The target was adenylate kinase from the Terrabacteria group, an enzyme of a family that moves phosphate groups between nucleotides; the chain shown may be one domain of it.

Target sequence: MQQNKMVVLITGASHTGKTLLAQKLLEKYKYSVLSIDLLKMGLIRSKNTDLTPKDDEELGFYLWKIVKEIVKTAVENKQNLIVEGCYIPFTWKQDFTEEYLKDILYQVWKNRKLL

The binder was an antibody Fv made of a heavy-chain and a light-chain variable domain, each numbered sequentially along the chain shown.

Starting binder: VH: QVQLKESGPGLVAPSQSLSITCTVSGFSLSKAIIHWVRQPPGKGLEWLGIIFRNGVTGYDSALMSRLSISKDNSKSQVFLKMNSLQSTDTAMYYCASRIKEDDVDYYYWGQGTLVTVSA VL: DVLMTQTPLSLPVSLGDQASISCRSSQILDLDYDYNSLEWYLQKPGQSPKLLIYKVSNRYSGVPDRFSGSGSGTDFTLKISGVEAEDLGVYYCFQEKLQVYTFGGGTQLEIK

Modelled complex:
Amino acid sequence: MQQNKMVVLITGASHTGKTLLAQKLLEKYKYSVLSIDLLKMGLIRSKNTDLTPKDDEELGFYLWKIVKEIVKTAVENKQNLIVEGCYIPFTWKQDFTEEYLKDILYQVWKNRKLL
Amino acid sequence: QVQLKESGPGLVAPSQSLSITCTVSGFSLSKAIIHWVRQPPGKGLEWLGIIFRNGVTGYDSALMSRLSISKDNSKSQVFLKMNSLQSTDTAMYYCASRIKEDDVDYYYWGQGTLVTVSA
Amino acid sequence: DVLMTQTPLSLPVSLGDQASISCRSSQILDLDYDYNSLEWYLQKPGQSPKLLIYKVSNRYSGVPDRFSGSGSGTDFTLKISGVEAEDLGVYYCFQEKLQVYTFGGGTQLEIK
Repeated sequence: MQQNKMVVLITGASHTGKTLLAQKLLEKYKYSVLSIDLLKMGLIRSKNTDLTPKDDEELGFYLWKIVKEIVKTAVENKQNLIVEGCYIPFTWKQDFTEEYLKDILYQVWKNRKLL
Repeated sequence: QVQLKESGPGLVAPSQSLSITCTVSGFSLSKAIIHWVRQPPGKGLEWLGIIFRNGVTGYDSALMSRLSISKDNSKSQVFLKMNSLQSTDTAMYYCASRIKEDDVDYYYWGQGTLVTVSA
Repeated sequence: DVLMTQTPLSLPVSLGDQASISCRSSQILDLDYDYNSLEWYLQKPGQSPKLLIYKVSNRYSGVPDRFSGSGSGTDFTLKISGVEAEDLGVYYCFQEKLQVYTFGGGTQLEIK
């Protein structure tokens, strides 16, 4: 039984197991998953940006502008959501007021463990 | 010959605003990423902000409420604005570029411009 | 935010000595999926900073092979083998990861 509605931000080394962690949380807790890499490729291939997959630094600023609003919307709608990827800035908290922050968890994943 | 040159007001009163222009030559600004960096006298380097080729900006988190970076590619100029100046904003201000040519990154710095914030 | 701590603050050397400068980050700059965007700069007196090393260990064009960078995780090192007079000045590390940009506090390389 779900107790609270939460958005979980998962970051860490790309392809080292954070996607597997997200899949396990989906299977166990029925959270939906947003992969930032899928969003990235969708925006690039649909020509919503001229950035390329090699432009990781610029992509970080571009993608977070969109992702932070998705997170706010999920909190407002009381949705359970996992957001995972390597474009979540170290300063992510600064983009949210306390009303949003109470419903957001942040996890760093490395070597198949949470840090 | 690639060159960046900062031009600023020199002396500014507290509580006023700072405007600095970085004028670039020898390359197209549309191909460059520009950083703004400052250095208080006798102290270390302090990163302020960045403007990417497509105009996306990023700022130091502690200063972001006071900073604005913009550019005009047709004039080869990048602009730094900082509001609500204090004496602690006295520093040498630099623009620095990263320019991509044929998949190679080139790094250049301006000479800096001193801004003194004093009553 | 990410703090970058350099040690030592001052490094006196004799010409020809090896010098070693350390830079430590307050956050793990994860290397598993990406190479680290850690850079080293030299600022000589009265000059603008100049890039020496990018992506932890790559020498920038025109930088002598006596300069080498290494490190991973939170710990990074710049080594100078056979210090020359032209190497004197202040060295800065600089990290650019996950939308955060931070200079270290600097290390002054000076003659004994």

All structures and all effects on binding described here were computed by a prediction model, not measured in a laboratory. The site combined an acidic helical stretch (target Asp56, Glu57, Glu58, Phe61) with loops at target Asp50 to Asp55 and Cys86 to Thr91, beside target Gly12 and Ala13. In the starting binder, heavy-chain Phe52 in CDR-H2 lay against target Glu57, Glu58 and Phe61, while heavy-chain Arg53 and Arg98 formed salt bridges with the acidic residues. Light-chain CDR-L3 covered target Phe90 and reached Gly60, and CDR-L1 approached target Ala13. This binder was the first parent.

The first mutant carried heavy-chain Phe52Arg. With this swap, the binder appeared, by prediction, to bind the target far less tightly, and the parent stayed. Phe52 had rested on target Glu57, Glu58 and Phe61; the model gave no reliable placement for Arg52. Losing a nonpolar ring beside target Phe61 may have outweighed any attraction between arginine and the glutamates.

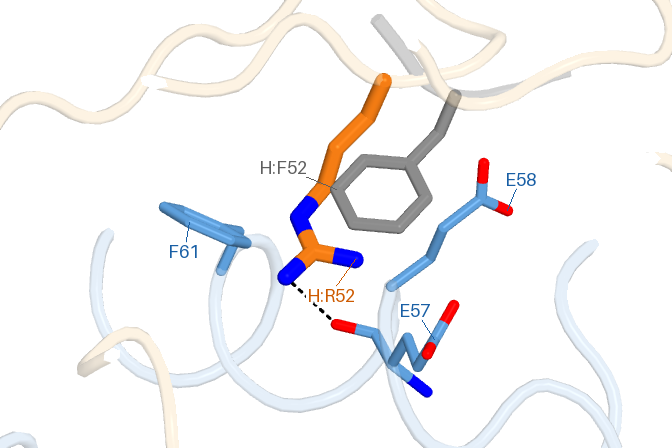
Heavy-chain Phe52Arg near target Glu57, Glu58 and Phe61, with the old side chain gray, the new one orange and target residues blue. Each close-up shows one of several predicted models, with close polar atoms joined by dashes; the text goes by what most predictions agree on, which may be fewer bonds.

The next mutant combined heavy-chain Phe52Tyr + light-chain Asp30Gly + light-chain Leu98Asn. This variant bound the target far worse, the model predicted, and was not kept. In the parent, light-chain Leu98 in CDR-L3 covered target Phe90 and shared a backbone hydrogen bond with it, while Asp30 in CDR-L1 only grazed target Lys110. No dependable pose emerged, so the damage cannot be assigned to one swap.

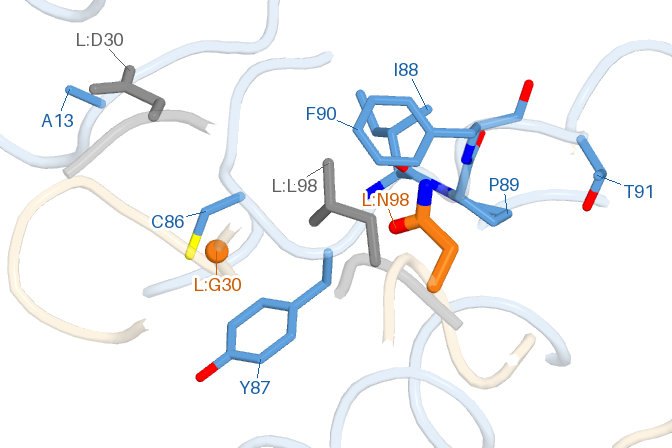
Light-chain Leu98Asn and Asp30Gly, laid onto the earlier pose, near target Ala13, Cys86, Tyr87, Ile88, Pro89, Phe90 and Thr91.

Heavy-chain Phe52Asn + light-chain Asp30Tyr + light-chain Leu98Asp altered the same three positions. For binding to the target, the combination was predicted to be strongly detrimental, and the parent was retained. Again the model could not settle the complex. Two nonpolar contact residues had become polar or charged, a plausible but unseparated cause.

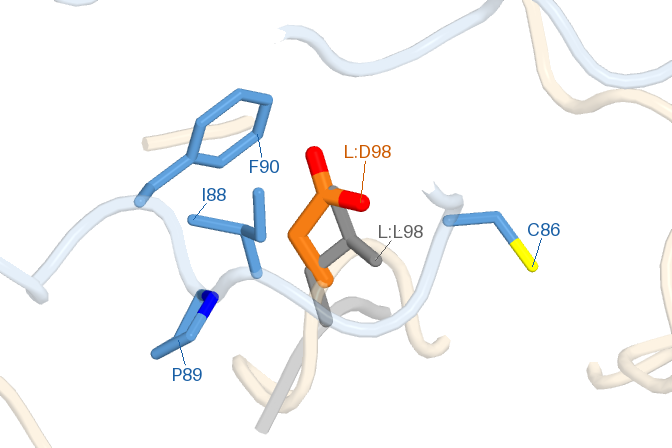
Light-chain Leu98Asp near target Cys86, Ile88, Pro89 and Phe90.

Light-chain Gln99Asn was tested alone in CDR-L3. As for this swap, the binder was predicted to end up binding about as well as before, and the parent did not change. The side chain of Gln99 had hydrogen-bonded to the backbone of target Gly60 and Tyr87; Asn99 kept the bond to Gly60 and the contacts with Gly60, Phe61 and Pro89. Retaining the amide probably preserved enough of the interaction.

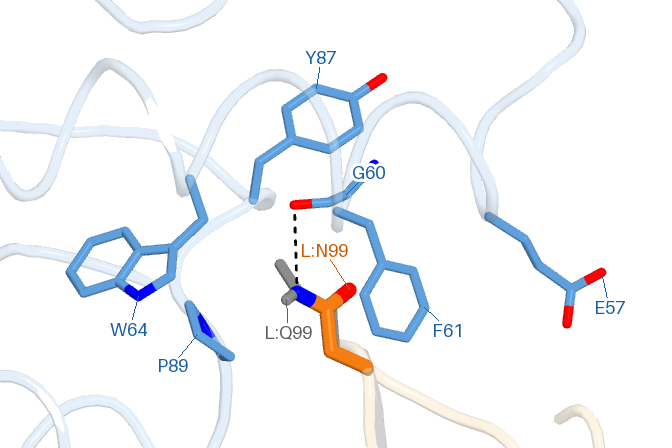
Light-chain Gln99Asn near target Glu57, Gly60, Phe61, Trp64, Tyr87 and Pro89.

Heavy-chain Phe52Asn was then made by itself. With the swap present, the binder's hold on the target was predicted to loosen, and the parent stayed in place. Asn52 touched target Glu58 but no longer Glu57 or Phe61. Nearby heavy-chain Ile33 and Ile50 gained contacts with Glu58 and Phe61, yet this did not rescue the prediction. The smaller, polar side chain was probably a poor substitute beside Phe61.

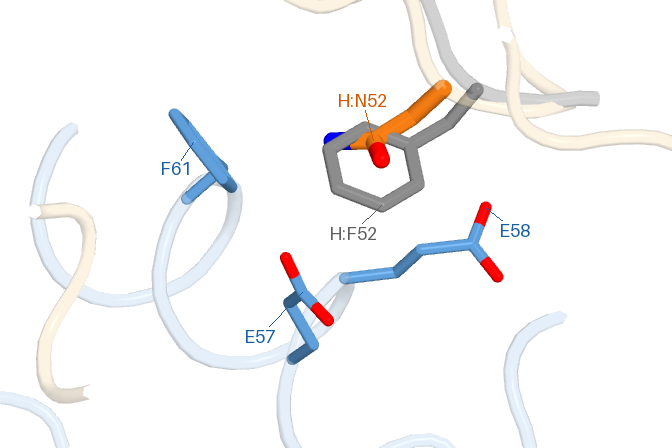
Heavy-chain Phe52Asn near target Glu57, Glu58 and Phe61.

Light-chain Asp32Ser changed a CDR-L1 residue that had lain against target Ala13 and Thr16. This swap could be thought of as a neutral edit for predicted binding, and it was not carried forward. Ser32 moved its contact to target Cys86, and neighbouring light-chain Leu31 gained a backbone hydrogen bond to Ala13. The aspartate's charge therefore seemed dispensable here.

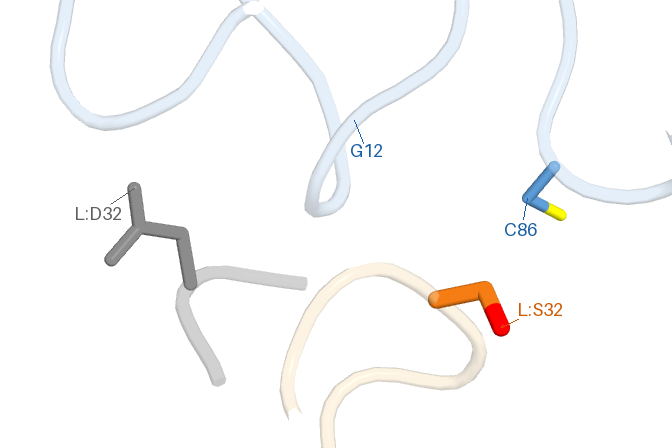
Light-chain Asp32Ser near target Gly12 and Cys86, with the old binder laid onto the new pose.

Heavy-chain Ile50Trp + light-chain Ile28Val + light-chain Gln99Asn came together next. With these swaps, the binder appeared, by prediction, to bind the target far less tightly, and the parent was kept. Ile50 and Ile28 had made only marginal contacts, and no trustworthy arrangement was obtained for the mutant. Gln99Asn alone had been neutral, so suspicion falls on the other two swaps or on the combination; the contacts cannot say which.

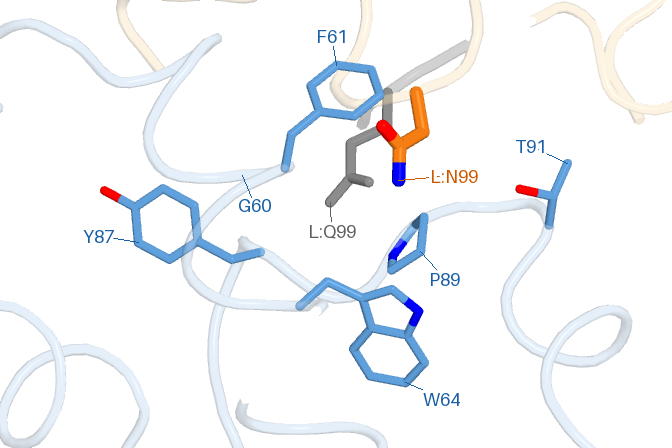
Light-chain Gln99Asn, laid onto the earlier pose, near target Gly60, Phe61, Trp64, Tyr87, Pro89 and Thr91.

Light-chain Lys97Glu reversed a charge in CDR-L3. The variant bound the target about equally well, the model predicted, leaving the parent as it was. Both Lys97 and Glu97 rested against target Phe90. Contact with this uncharged ring probably did not depend on the sign of the charge.

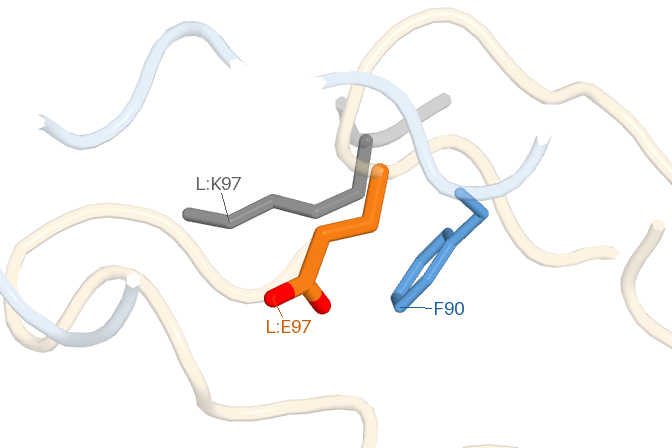
Light-chain Lys97Glu near target Phe90.

Heavy-chain Phe52Val + light-chain Asp32Asn + light-chain Tyr33Ser formed the next mutant. For binding to the target, the set was predicted to be neutral, and the parent remained. Val52 kept contact with target Glu58 and Phe61, consistent with a nonpolar side chain suiting that spot. Light-chain Asn32 and Ser33 made only marginal contacts, whereas Tyr33 had lain against target Ala13 and Cys86. Because the swaps were tested together, one may have masked another.

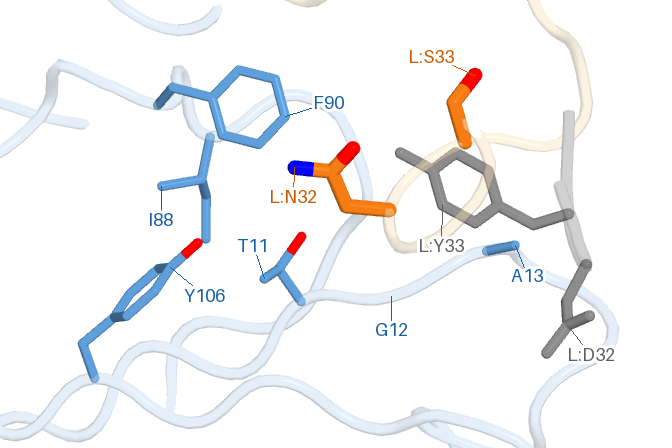
Light-chain Asp32Asn and Tyr33Ser near target Thr11, Gly12, Ala13, Ile88, Phe90 and Tyr106, with the old binder laid onto the new pose.

Heavy-chain Asn54Ala + heavy-chain Gly58Ala + light-chain Ile28Tyr followed. As for this combination, the binder was predicted to end up binding about as well as before, so the parent stood. Ala54 gained a backbone hydrogen bond to target Glu58, Ala58 met Phe61 and light-chain Tyr28 met Leu115. Heavy-chain Arg53 lost its salt bridge with Glu58, and Ser61 its hydrogen bond to Gln94. These gains and losses may have balanced.

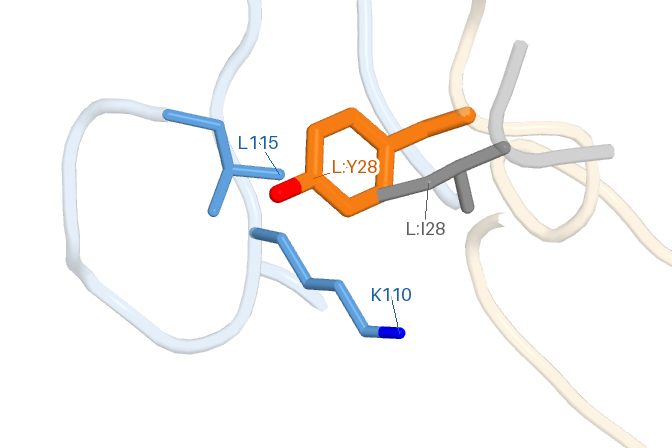
Light-chain Ile28Tyr near target Lys110 and Leu115.

Heavy-chain Arg98Asp + light-chain Val100Ile + light-chain Tyr101Leu altered both CDR3 loops. With these swaps present, the binder's hold on the target was predicted to loosen greatly, and the parent was retained. Arg98 had formed a salt bridge with target Glu57, to which light-chain Tyr101 also hydrogen-bonded; Val100 had covered Phe90. The model found no firm pose. Placing Asp98 near an acidic residue could have caused repulsion, but the swaps were not separated.

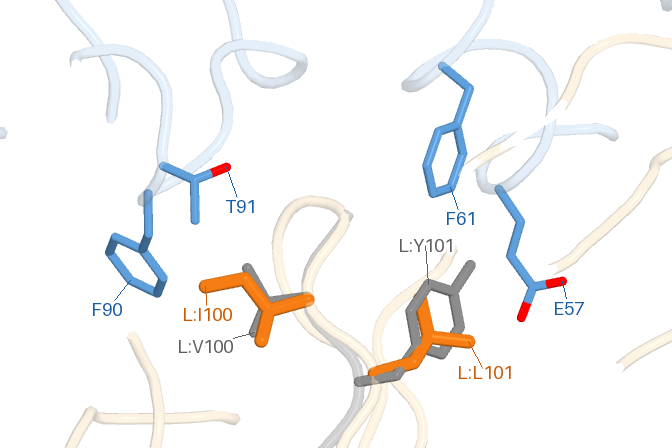
Light-chain Val100Ile and Tyr101Leu near target Glu57, Phe61, Phe90 and Thr91.

Heavy-chain Asn54His was a single swap in CDR-H2. It could be thought of as a large upgrade to predicted binding, and the mutant became the new parent. Asn54 had only brushed target Leu51 and Glu58. His54 lay against Asp50, Leu51 and Glu58 and hydrogen-bonded to Glu58 through both backbone and side chain, although heavy-chain Arg53 lost its salt bridge with Glu58. A larger, polar ring probably suited this acidic patch better.

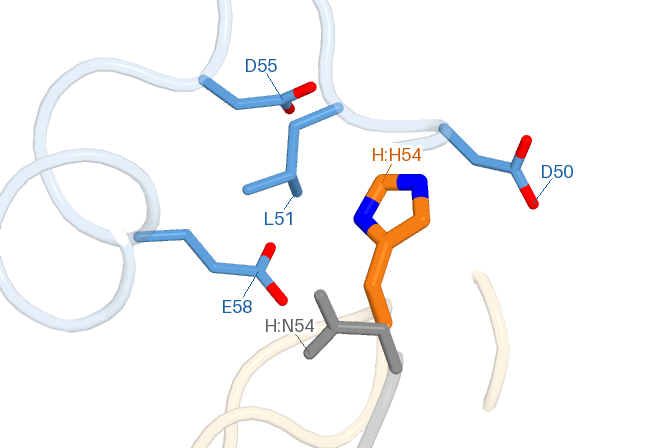
Heavy-chain Asn54His near target Asp50, Leu51, Asp55 and Glu58.

Light-chain Leu29Ile + Asp32Ser + Gln99Asn were added to the His54 parent. With these swaps, the binder appeared, by prediction, to bind the target more tightly, and all three were carried forward. Asn99 hydrogen-bonded to the backbone of target Gly60 and Phe61, while Ile29 and Ser32 made no lasting contact. Elsewhere, heavy-chain Ile50 met Phe61, Val56 met Tyr62 and Thr57 gained a backbone hydrogen bond to Lys65, but Arg53 lost its salt bridge with Asp55. Asp32Ser and Gln99Asn had each been neutral alone in the starting binder, so the gain cannot be credited to any one swap.

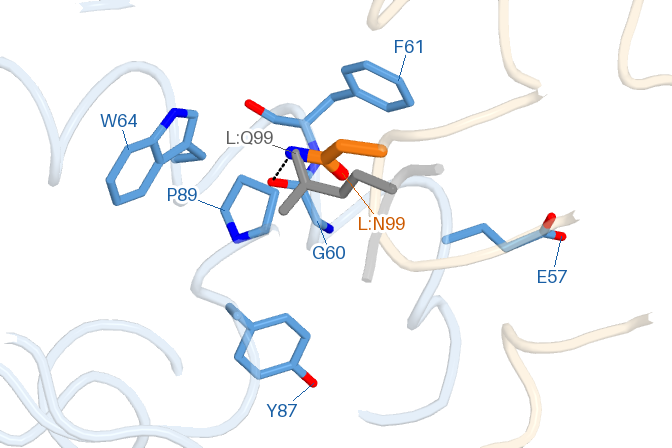
Light-chain Gln99Asn near target Glu57, Gly60, Phe61, Trp64, Tyr87 and Pro89.

Light-chain Lys97Gln was tried in this new parent. The variant bound the target about equally well, the model predicted, and was not adopted. Gln97 kept the contact with target Phe90, while light-chain Val2 replaced Leu3 as a neighbour of that ring. As with Lys97Glu, the positive charge seemed unnecessary.

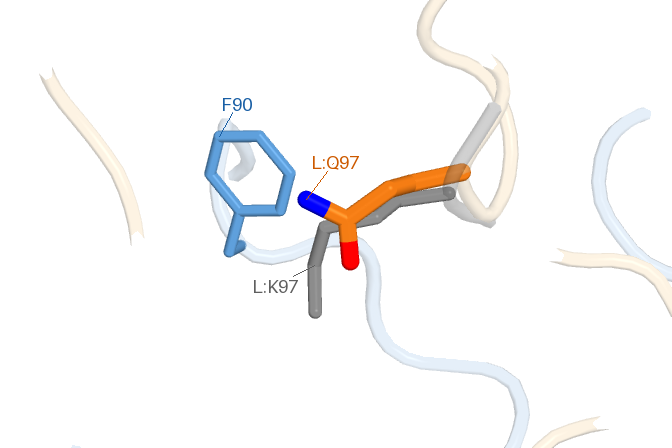
Light-chain Lys97Gln near target Phe90.

Heavy-chain Gly58Trp + light-chain Lys97Val + light-chain Asn99Trp came next. For binding to the target, the combination was predicted to be strongly detrimental, and the parent stayed. Trp58 gained contact with target Phe61 and heavy-chain Arg53 regained salt bridges with Asp55 and Glu58. However, Trp99 lost the hydrogen bonds to Gly60 and Phe61, and His54 lost its backbone hydrogen bond to Glu58. The bulky tryptophans may have disturbed the fit, though their separate effects are unknown.

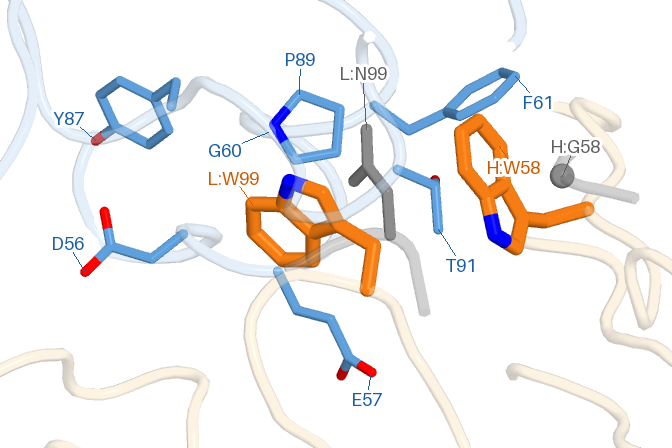
Light-chain Asn99Trp and heavy-chain Gly58Trp near target Asp56, Glu57, Gly60, Phe61, Tyr87, Pro89 and Thr91.

Heavy-chain Thr57Ser made a small change in CDR-H2. As for this swap, the binder was predicted to end up binding about as well as before, and the parent did not change. The backbone hydrogen bond to target Lys65 disappeared, leaving Ser57 with a faint contact at Phe61. That bond was probably not critical.

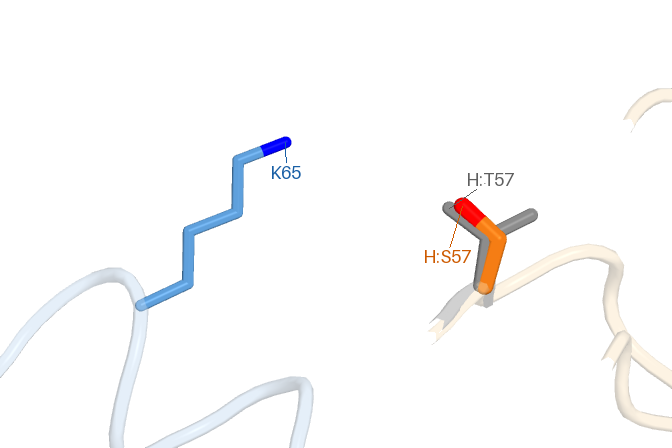
Heavy-chain Thr57Ser near target Lys65.

Heavy-chain Lys100Glu reversed a charge in CDR-H3. With the swap present, the binder's hold on the target was predicted to stay the same, and the parent was kept. Neither Lys100 nor Glu100 made a steady contact with the target, which probably explains the small effect.

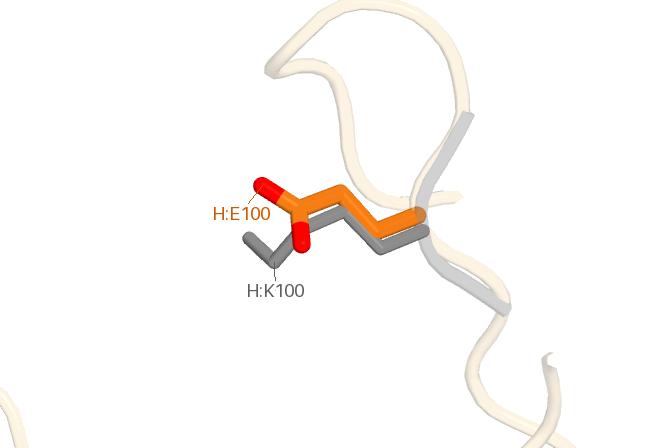
Heavy-chain Lys100Glu, with no target residue close enough to be drawn.

The best design overall therefore carried heavy-chain Asn54His and light-chain Leu29Ile + Asp32Ser + Gln99Asn. It was predicted to bind far better than the starting binder.

Final binder: VH: QVQLKESGPGLVAPSQSLSITCTVSGFSLSKAIIHWVRQPPGKGLEWLGIIFRHGVTGYDSALMSRLSISKDNSKSQVFLKMNSLQSTDTAMYYCASRIKEDDVDYYYWGQGTLVTVSA VL: DVLMTQTPLSLPVSLGDQASISCRSSQIIDLSYDYNSLEWYLQKPGQSPKLLIYKVSNRYSGVPDRFSGSGSGTDFTLKISGVEAEDLGVYYCFQEKLNVYTFGGGTQLEIK

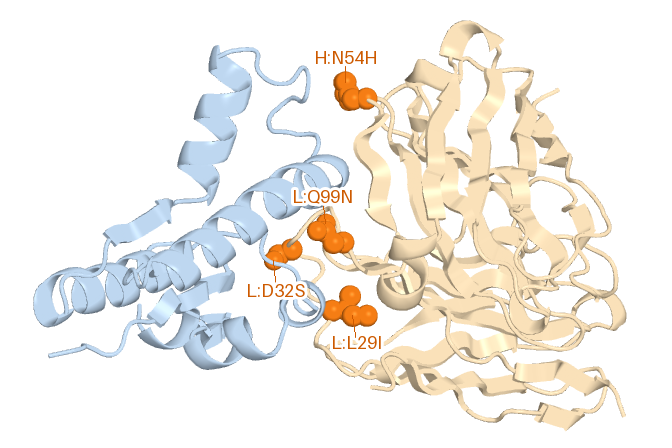
The whole final complex, with the target pale blue, the binder pale orange and the side chains that differ from the start shown as orange spheres.

For this target, the predictions favored a nonpolar side chain at heavy-chain 52, against target Phe61: Asn52 alone was worse and Arg52 far worse, while Val52 was tolerated within a combination. At heavy-chain 54, they favored histidine, which engaged target Asp50, Leu51 and Glu58. At light-chain 99, a small amide kept hydrogen bonds to the backbone around Gly60; tryptophan there appeared only in a failed combination and is best treated with caution.

Light-chain Leu98 and Val100 offered nonpolar contact to the Cys86 to Thr91 loop, while heavy-chain Arg98 and light-chain Tyr101 engaged target Glu57. Keeping them is prudent, although their replacements were tested only in groups. Light-chain 97 tolerated Glu or Gln, and light-chain 32 did not need its aspartate. The patterns to avoid were a polar or charged replacement for heavy-chain Phe52 and, more tentatively, added acid facing Glu57 or large aromatic side chains forced into close-packed positions.